# Designing an antibody Fv against an EfeO-type cupredoxin-like protein

The target is an EfeO-type cupredoxin-like domain-containing protein from Gammaproteobacteria, and its residues carry no prefix: MGLIAGLSLGLSFPLHADNLPGFSLTAKDGRFLPEQIDIPAGQKVRLVVKNEGPGPEEFESSALNREKVILPGKSAEIFIGPLKPGTYDFYGEFHPQTARGRIVAR

The starting Fv has heavy (H:) and light (L:) chains, each numbered sequentially: VH: QVQLQQSGPELVRPGASVKMSCKASGYIFDSDTIHWVKQRPGQALEWIGMIYLEVGLPTLNQKFRGKATLNVDKSSNTAYMQLSSLTSEDSAVYYCARGPLGKIYWGQGTTLTVSS VL: DIQMTQSPASLSASVGETVTITCRASENIMGQLTWYQQKQGKSPQLLVYNANKLEEGVPSRFSGSGSGTQFSLKINSLQPEDFGGYFCQHRLSKVYTFGGGTKLEVK

A model of the two together, with the target as the first chain:
Amino acid sequence: MGLIAGLSLGLSFPLHADNLPGFSLTAKDGRFLPEQIDIPAGQKVRLVVKNEGPGPEEFESSALNREKVILPGKSAEIFIGPLKPGTYDFYGEFHPQTARGRIVAR
Amino acid sequence: QVQLQQSGPELVRPGASVKMSCKASGYIFDSDTIHWVKQRPGQALEWIGMIYLEVGLPTLNQKFRGKATLNVDKSSNTAYMQLSSLTSEDSAVYYCARGPLGKIYWGQGTTLTVSS
Amino acid sequence: DIQMTQSPASLSASVGETVTITCRASENIMGQLTWYQQKQGKSPQLLVYNANKLEEGVPSRFSGSGSGTQFSLKINSLQPEDFGGYFCQHRLSKVYTFGGGTKLEVK
């Protein structure tokens, strides 16, 4: 059964036994896609970051208290929250001028 | 709490090489890095480069390419810096620093004296 | 490379005065600006991280401000232990670049 997430660019994956909402982020061409991910405030979520680029990338956010290097072709899980409502910027350490985005907790 | 312990002072001759260590203790994050910084007496701090403790991926300041080589021993959480072809310009205090998420903590420094 | 310009290079002040030290980055550093105190012969000690967050144990008379390319460290009501060296540093992209430093001396 598929869920249609409306205008949100974060895709919901089928939940397994953990009931933790899941979101996806791709590092490619020196960018993060999507550039905005909407998540529920007050709830822990799982973010899977896949590096599809030819070199290393690092998800970096002081607002989220997270940093994670992802080697080419690899994925990493980053657990976020529970967050207060707000906007939490992130960027790619290896492409800081172009690999940017935000997490919006509502 | 993060702590950094650096190796002791070095007195070496011009043309030699030296290897310094920086051991990280306390909780280690997956993307922890060790940075190396040079400070000559009375001068500003100068960044040499950094290395990821877990994956051993280094980045050097271009000024130090050919001068500095960075390595890590993952099993001991120890970073190493080798300086080659030493001259009197390499005489300085060398710091390692570790800064998870923007909170940067420093080792005690290693004094290198290059003297003939 | 991002350049950090710190001013003033030298500052004389009396106990009880309020002083401000500034740093300018040549590019937007995304608030990733750190302030240190360094006493002669000692390693740098963290004062302020992420532009305006005070490190645990640092007296509240210290404060950082700024964004983009312009940043300040303010020390209210100077105490005798506050005299010494001060440096700013950006850490964007895990590249460290340091300001030239400010020597704060007793008048």
């Amino acid at each position: 059964m598929g869920l249609i997430a409306g205008l949100s660019l974060g895709l919901s994956f089928p939940l397994h036994a953990d009931n933790l909402p899941g979101f996806s982020l791709t590092a490619k061409d020196g960018r993060f896609l999507p550039e905005q991910i909407d998540i529920p405030a007050g709830q822990k979520v799982r973010l899977v970051v896949k590096n599809e680029g030819p070199g290393p990338e690092e998800f970096e956010s002081s607002a989220l208290n997270r940093e994670k290097v992802i080697l080419p072709g690899k994925s990493a899980e980053i657990f976020i929250g529970p967050l207060k409502p707000g906007t939490y910027d992130f960027y790619g350490e290896f492409h800081p001028q172009t690999a940017r985005g935000r997490i919006v907790a509502r | 709490q993060v702590q950094l312990q650096q190796s002791g002072p070095e007195l070496v001759r011009p043309g030699a090489s030296v290897k310094m260590s920086c051991k990280a203790s306390g909780y280690i994050f997956d993307s922890d890095t060790i940075h190396w910084v040079k400070q000559r007496p009375g001068q500003a701090l100068e960044w040499i480069g950094m290395i990821y403790l877990e994956v051993g991926l280094p980045t050097l300041n271009q000024k130090f390419r050919g001068k500095a080589t960075l390595n890590v021993d993952k099993s001991s959480n120890t970073a190493y810096m080798q300086l080659s072809s030493l001259t009197s310009e390499d005489s300085a205090v060398y710091y390692c620093a570790r800064g998870p998420l923007g909170k940067i903590y420093w080792g005690q420094g290693t004094t290198l004296t290059v003297s003939s | 490379d991002i350049q950090m310009t710190q001013s003033p290079a030298s500052l004389s002040a009396s106990v009880g005065e309020t002083v401000t030290i500034t740093c300018r980055a040549s590019e937007n550093i995304m608030g990733q600006l750190t302030w240190y105190q360094q006493k002669q012969g000692k390693s740098p000690q963290l004062l302020v991280y992420n532009a305006n967050k005070l490190e645990e144990g640092v007296p509240s008379r210290f404060s950082g401000s700024g964004s983009g390319t312009q940043f300040s460290l303010k020390i209210n009501s100077l105490q005798p232990e506050d005299f010494g060296g001060y440096f700013c540093q950006h850490r964007l992209s895990k590249v460290y670049t340091f300001g030239g430093g400010t020597k704060l001396e007793v008048k």

All structures and binding effects here are computed, and only experiments could confirm them.

## The light-chain loops facing the target's Y91 and P96

What does L:M30I/L:Q32L/L:K94R do to the starting design? Predicted affinity is far lower. Originally, L:M30 rests against R100, L:Q32 lies against Y91, and L:K94 forms a salt bridge with E58 and a backbone hydrogen bond to E93. The mutant cannot be placed reliably on the target, so the loss cannot be traced to one swap.

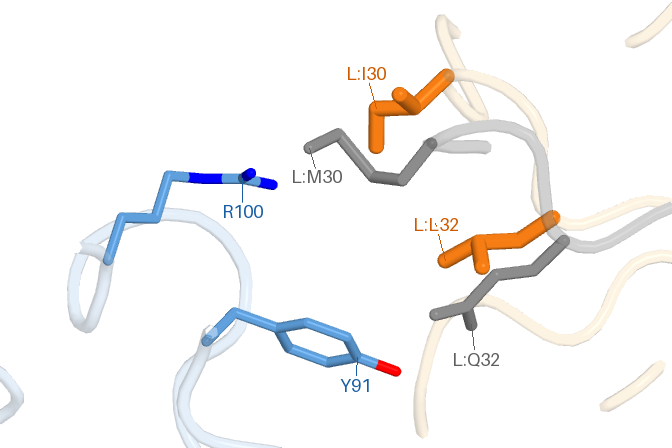
L:M30I and L:Q32L are laid onto the earlier pose near Y91 and R100, with old side chains gray, new ones orange and target residues blue. In every panel, a dashed line is a polar contact in that particular model; some don't hold up in repeat predictions, and the text doesn't count them.

How does H:P100V/L:S93G compare with the start? It is expected to enhance affinity and becomes the best design so far. H:V100 only grazes E67, as the proline did, but L:G93 makes a backbone hydrogen bond to E93 that the serine lacked. The pose shifts, bringing H:Y52 against F94 and L:M30 against Y91. Both swaps allow more backbone freedom, which may help the loops settle.

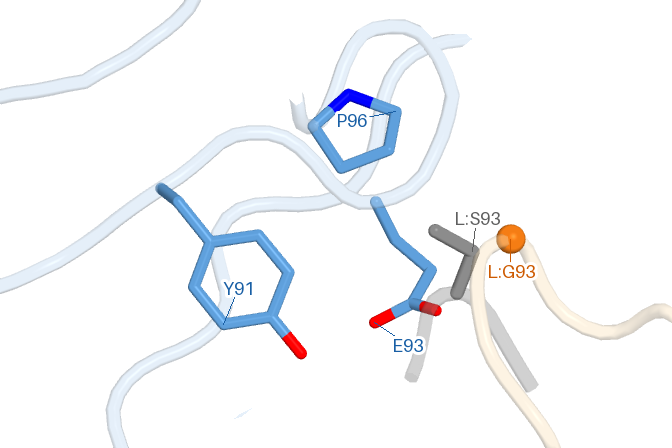
L:S93G is shown with the target's Y91, E93 and P96.

What follows from H:D30E/L:L92Y? This mutant is far inferior by the score. H:E30 keeps the salt bridge to K68, and L:Y92 stays against P96 while adding a hydrogen bond to Q97. However, three contacts disappear: L:M30 with R100, L:G93 with E93, and L:K94 with E67. The longer side chains may unsettle their neighbors.

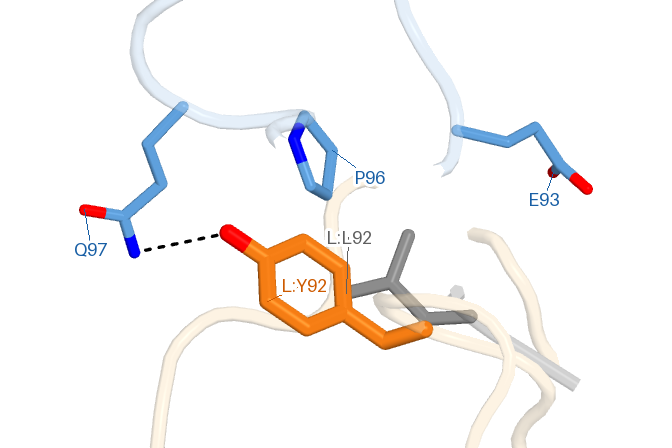
L:L92Y is shown with the target's E93, P96 and Q97.

What is the effect of H:P58K/L:Q32L/L:L92F? Predicted affinity is higher, and all three swaps carry forward. L:L32 trades a hydrogen bond to Y91 for nonpolar contact with Y91 and P96, and L:F92 keeps the contact with P96. Greasy side chains plausibly suit these two rings. H:K58, like the proline, has no lasting target contact.

Elsewhere, L:R91 gains a hydrogen bond to Y91, H:L57 reaches L71, and L:K94 gains a salt bridge to E93 while losing one to E67. L:M30 leaves Y91, and L:G93 loses its bond to E93.

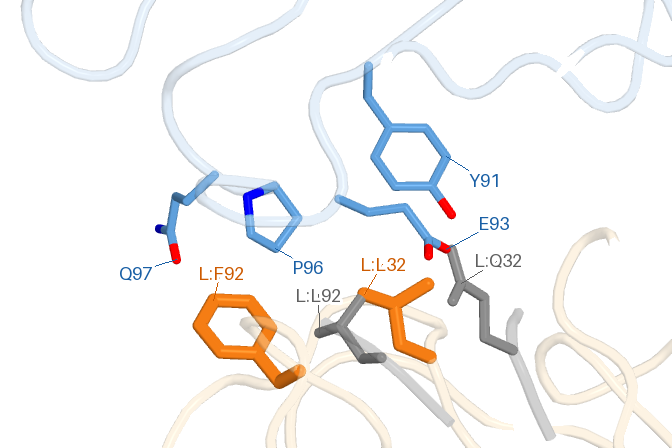
L:L92F and L:Q32L are shown with the target's Y91, E93, P96 and Q97.

## CDR-H3 along the target's E67, and the light chain beside it

How does H:L101E/L:F92I fare? It is expected to reduce affinity sharply. H:L101 lies along N65, R66 and E67, whereas glutamate keeps only the backbone hydrogen bond to E67 and brings negative charge near that acid. L:I92 still meets P96, but L:K94 loses its salt bridge to E93.

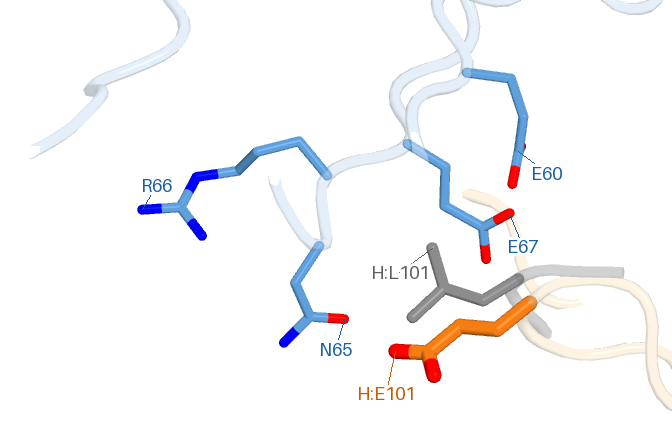
H:L101E is shown with the target's E60, N65, R66 and E67.

What happens with H:Y52S/L:R91I/L:G93D? Predicted affinity is much lower, and no trustworthy pose emerges. H:Y52 had donated a hydrogen bond to E58 and covered V69 and F94, while L:R91 had engaged Y91 and E93. Losing both, and adding an acid where L:G93 skirts E93, plausibly leaves this acidic surface poorly matched.

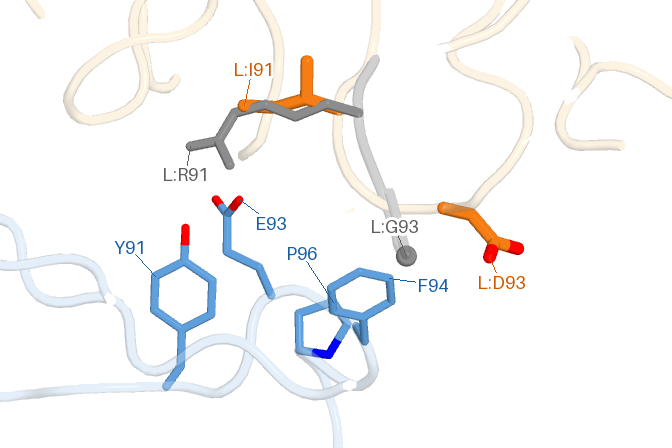
L:G93D and L:R91I are laid onto the earlier pose near the target's Y91, E93, F94 and P96.

Where does H:L101T/L:N28Y stand? By the score, it is greatly inferior. Threonine preserves the backbone bond to E67 but appears too short to cover N65 through E67. L:Y28 merely brushes R100, much as asparagine brushed Q97. H:L57 also leaves L71, and L:L32 leaves P96.

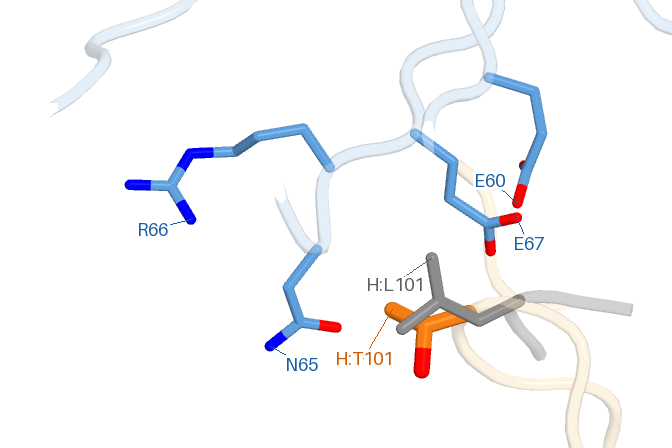
H:L101T is shown with the target's E60, N65, R66 and E67.

What about H:L101I/L:R91A? A large reduction in affinity is expected. Isoleucine keeps most of leucine's contacts, missing only R66. L:A91 can form neither the hydrogen bond to Y91 nor the salt bridge to E93, and L:K94 loses its bridge to E93 too. Leaving that acid without either partner may matter more than the change at H:101.

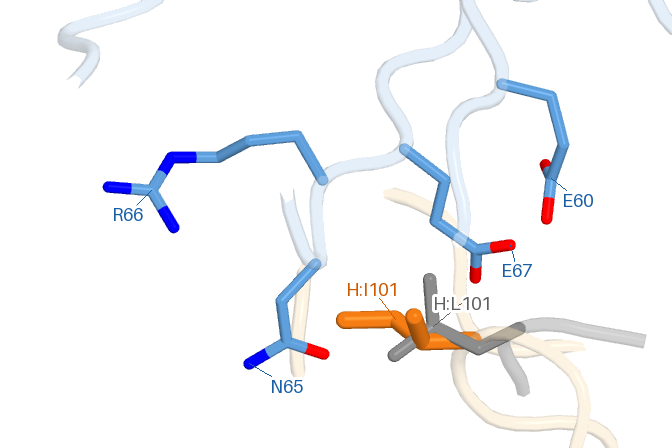
H:L101I is shown with the target's E60, N65, R66 and E67.

How does H:Y52M/L:N28F/L:L32Y compare with the best design so far? Its predicted affinity is lower. H:M52 still covers V69 and F94 but has no hydroxyl for E58. L:F28 reaches R100, and L:Y32 trades P96 for E60 and S62, hydrogen bonding to the S62 backbone while staying against Y91. These additions apparently do not offset the losses, which include the bond from L:R91 to Y91.

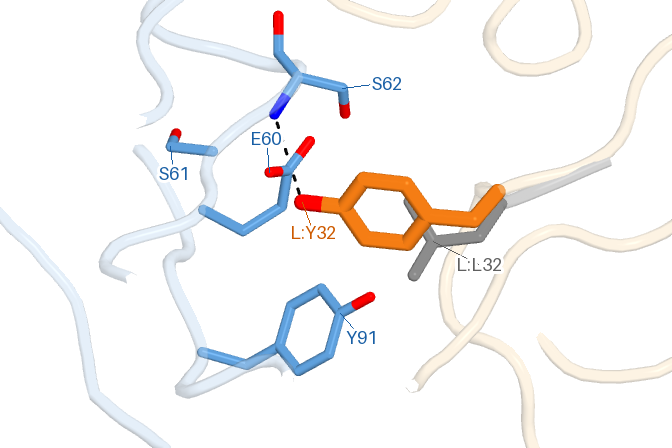
L:L32Y is shown with the target's E60, S61, S62 and Y91, with the old binder laid onto the new pose.

## The target's P96 loop and V69 strand

What does L:M30L/L:G93M change? The mutant is superior by the score and becomes the best design so far. L:L30 keeps methionine's contact with P96 and exchanges R100 for Q97. L:M93 settles against P96, which glycine hardly reached. With L:L32 and L:F92, the pair surrounds the proline with nonpolar side chains, a likely source of the gain.

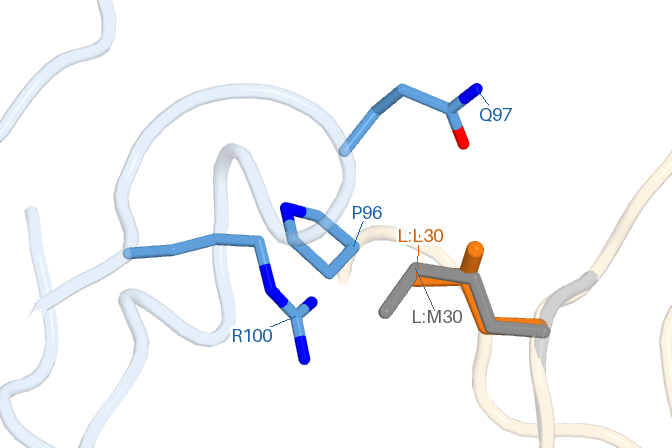
L:M30L is shown with the target's P96, Q97 and R100.

What comes of H:Y52K/L:F92L? Predicted affinity is far lower. H:K52 forms a salt bridge with E58 and still touches V69, but gives up F94. H:S31 loses its contacts with K68 and V69, including its hydrogen bond, while L:L92 remains against P96. A matching charge seems a poor substitute for tyrosine's ring and hydroxyl together.

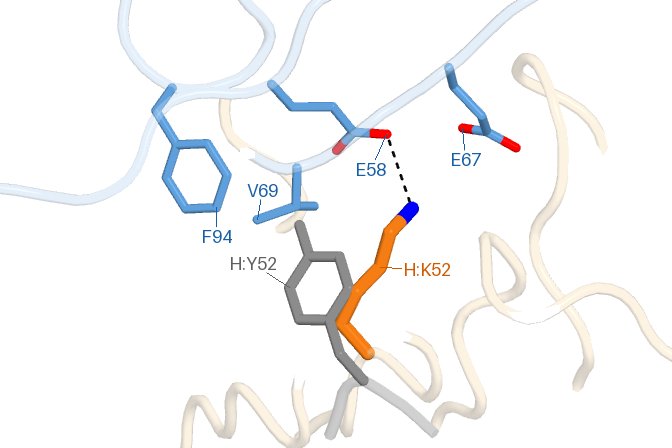
H:Y52K is shown with the target's E58, E67, V69 and F94.

How does H:S31Y/L:L32W perform? It is expected to reduce affinity greatly. The small H:S31 nestles against E67, K68 and V69 and hydrogen bonds to the V69 backbone. Tyrosine touches only E67, perhaps because it cannot fit so close to the strand. L:W32 keeps Y91 and P96 and adds E93, so the contacts point more toward the heavy-chain swap.

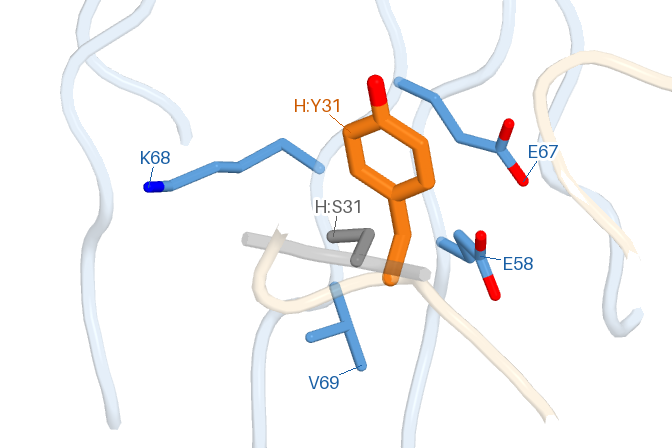
H:S31Y is shown with the target's E58, E67, K68 and V69.

And what of H:Y52W/H:L101H/L:R91D? This mutant ranks as far inferior by the score. H:W52 covers V69 and F94 without bonding to E58. H:H101 keeps R66 and the backbone bond but no longer lies against N65 and E67. L:D91 loses arginine's links to Y91 and E93, and its reversed charge probably suits this acidic region badly.

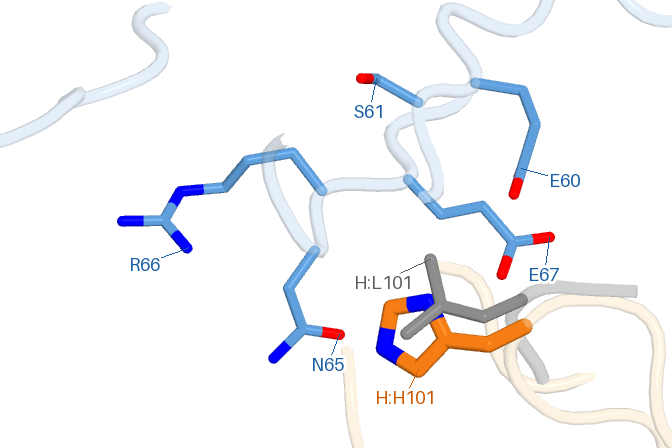
H:L101H is shown with the target's E60, S61, N65, R66 and E67.

## The loop edges and CDR-H2

What results from H:G99P/L:N28E/L:L30V? Predicted affinity is substantially lower. The shorter L:V30 retains Q97 but loses P96, and L:M93 moves from P96 to F94, thinning the cover over the proline. L:E28 stays marginal, as asparagine was. H:P99 loses glycine's faint touch on E67 and may also constrain CDR-H3.

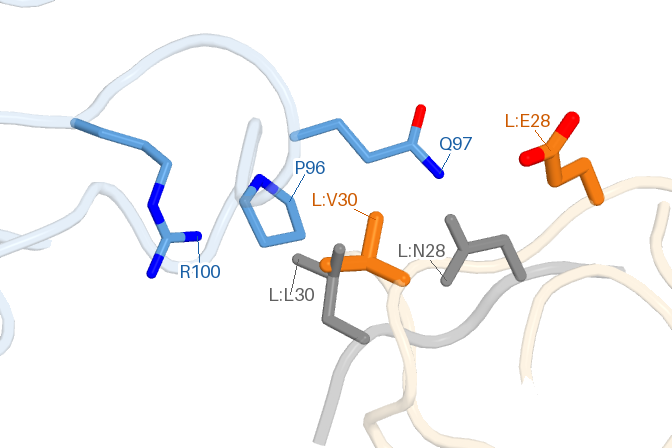
L:L30V and L:N28E are shown with the target's P96, Q97 and R100.

What does H:Y52L/H:L101Y bring? A steep reduction in affinity is expected, and the complex has no dependable pose. Leucine cannot supply the hydrogen bond from H:Y52 to E58, and tyrosine may fit poorly where H:L101 lay along N65 through E67. Neither explanation can be checked against new contacts.

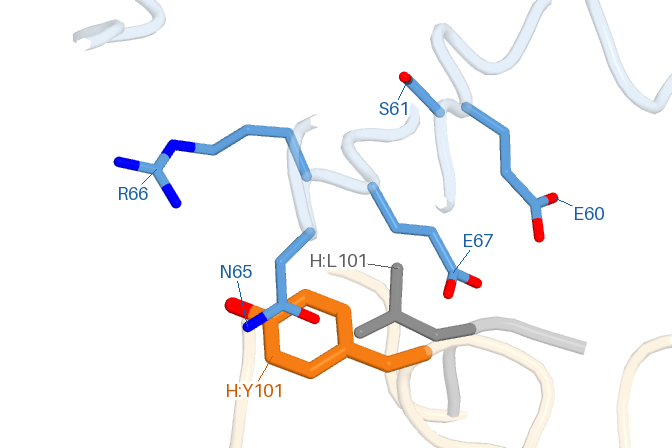
H:L101Y is shown with the target's E60, S61, N65, R66 and E67.

What is the outcome of H:V100I/L:N28T? Predicted affinity is essentially unchanged, so neither swap is kept. Before and after, H:100 only skims E67 and L:28 only skims Q97. Modest changes at such peripheral positions seem to matter little.

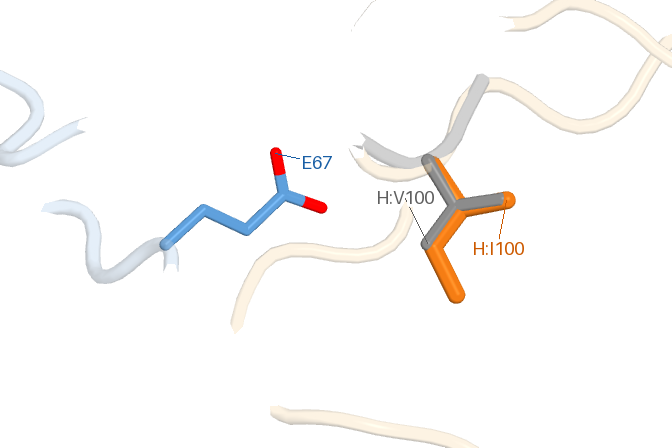
H:V100I is shown with the target's E67.

How does H:G99V/L:M93N/L:V95Q rank? It is inferior by the score. L:N93 still touches P96, though a polar amide may suit that ring less than methionine does. H:99 remains at the fringe of E67, L:95 has no stable contact either way, and H:S31 no longer rests against V69. These small differences do not clearly explain the decline.

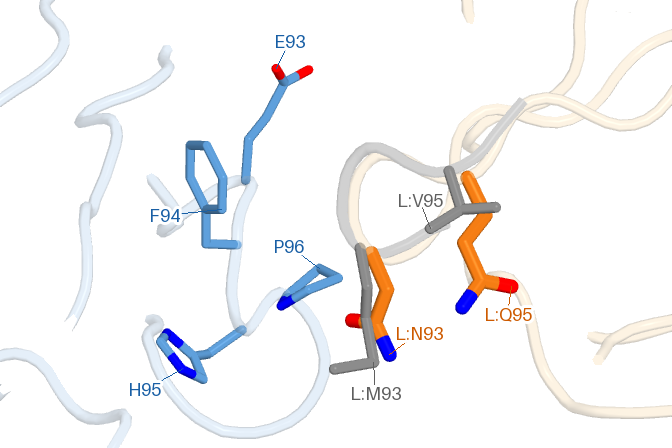
L:M93N and L:V95Q are shown with the target's E93, F94, H95 and P96.

What happens with H:Y52A/H:L57E? Predicted affinity is much lower, with no convincing pose. Alanine removes the side chain that linked E58, V69 and F94. Glutamate puts a charge where H:L57 lay against the nonpolar P56 and L71. Together they probably strip CDR-H2 of its hydrophobic footing.

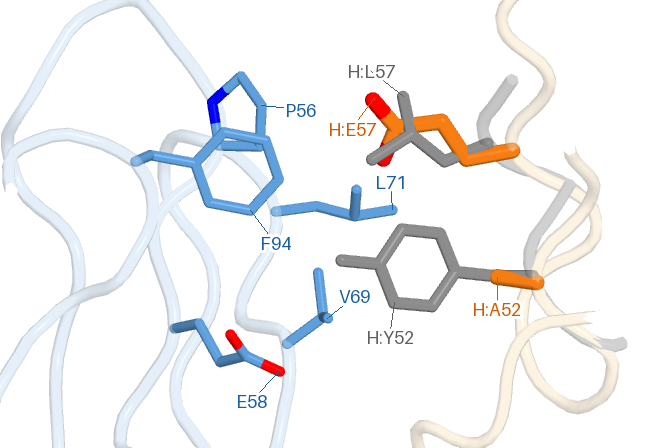
H:L57E and H:Y52A are shown with the target's P56, E58, V69, L71 and F94.

## What this target wants

The best design overall carries H:P58K/H:P100V/L:M30L/L:Q32L/L:L92F/L:S93M. Its interface is modelled with confidence, and its predicted affinity is far higher than that of the start.

Its sequence is: VH: QVQLQQSGPELVRPGASVKMSCKASGYIFDSDTIHWVKQRPGQALEWIGMIYLEVGLKTLNQKFRGKATLNVDKSSNTAYMQLSSLTSEDSAVYYCARGVLGKIYWGQGTTLTVSS VL: DIQMTQSPASLSASVGETVTITCRASENILGLLTWYQQKQGKSPQLLVYNANKLEEGVPSRFSGSGSGTQFSLKINSLQPEDFGGYFCQHRFMKVYTFGGGTKLEVK

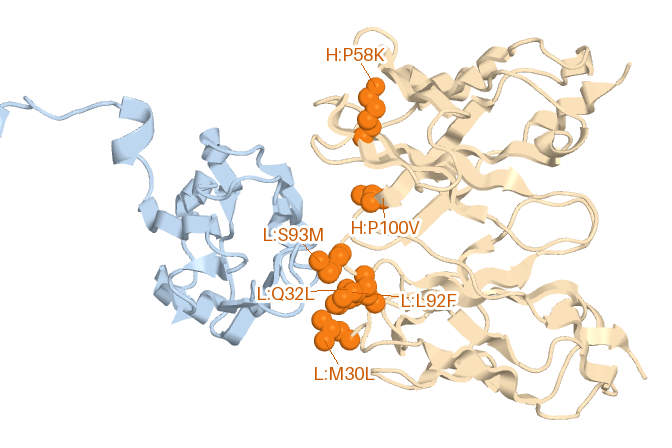
The final complex shows the target in pale blue and the binder in pale orange, with side chains that differ from the start as orange spheres.

The predictions favor nonpolar cover around the target's P96, supplied by L:L30, L:L32, L:F92 and L:M93. They also favor positive charge facing its acids, with L:R91 at E93 and L:K94 at E58.

On the heavy chain, they favor tyrosine at H:52, whose hydroxyl meets E58 while its ring covers V69 and F94. A small hydrogen-bonding residue suits H:31 beside the V69 backbone, and H:D30 pairs with K68. Leucine suits H:57 against P56 and L71, and H:101 along N65 through E67.

Every mutant that replaces H:Y52, H:L101 or L:R91 has lower predicted affinity, although swaps always come in groups, so individual roles remain inferences. The predictions argue against adding acids near E67, E93 or the nonpolar patches, adding bulk at H:31, or uncovering P96. An extra hydrogen bond or salt bridge is no sure gain when it displaces contacts already in place.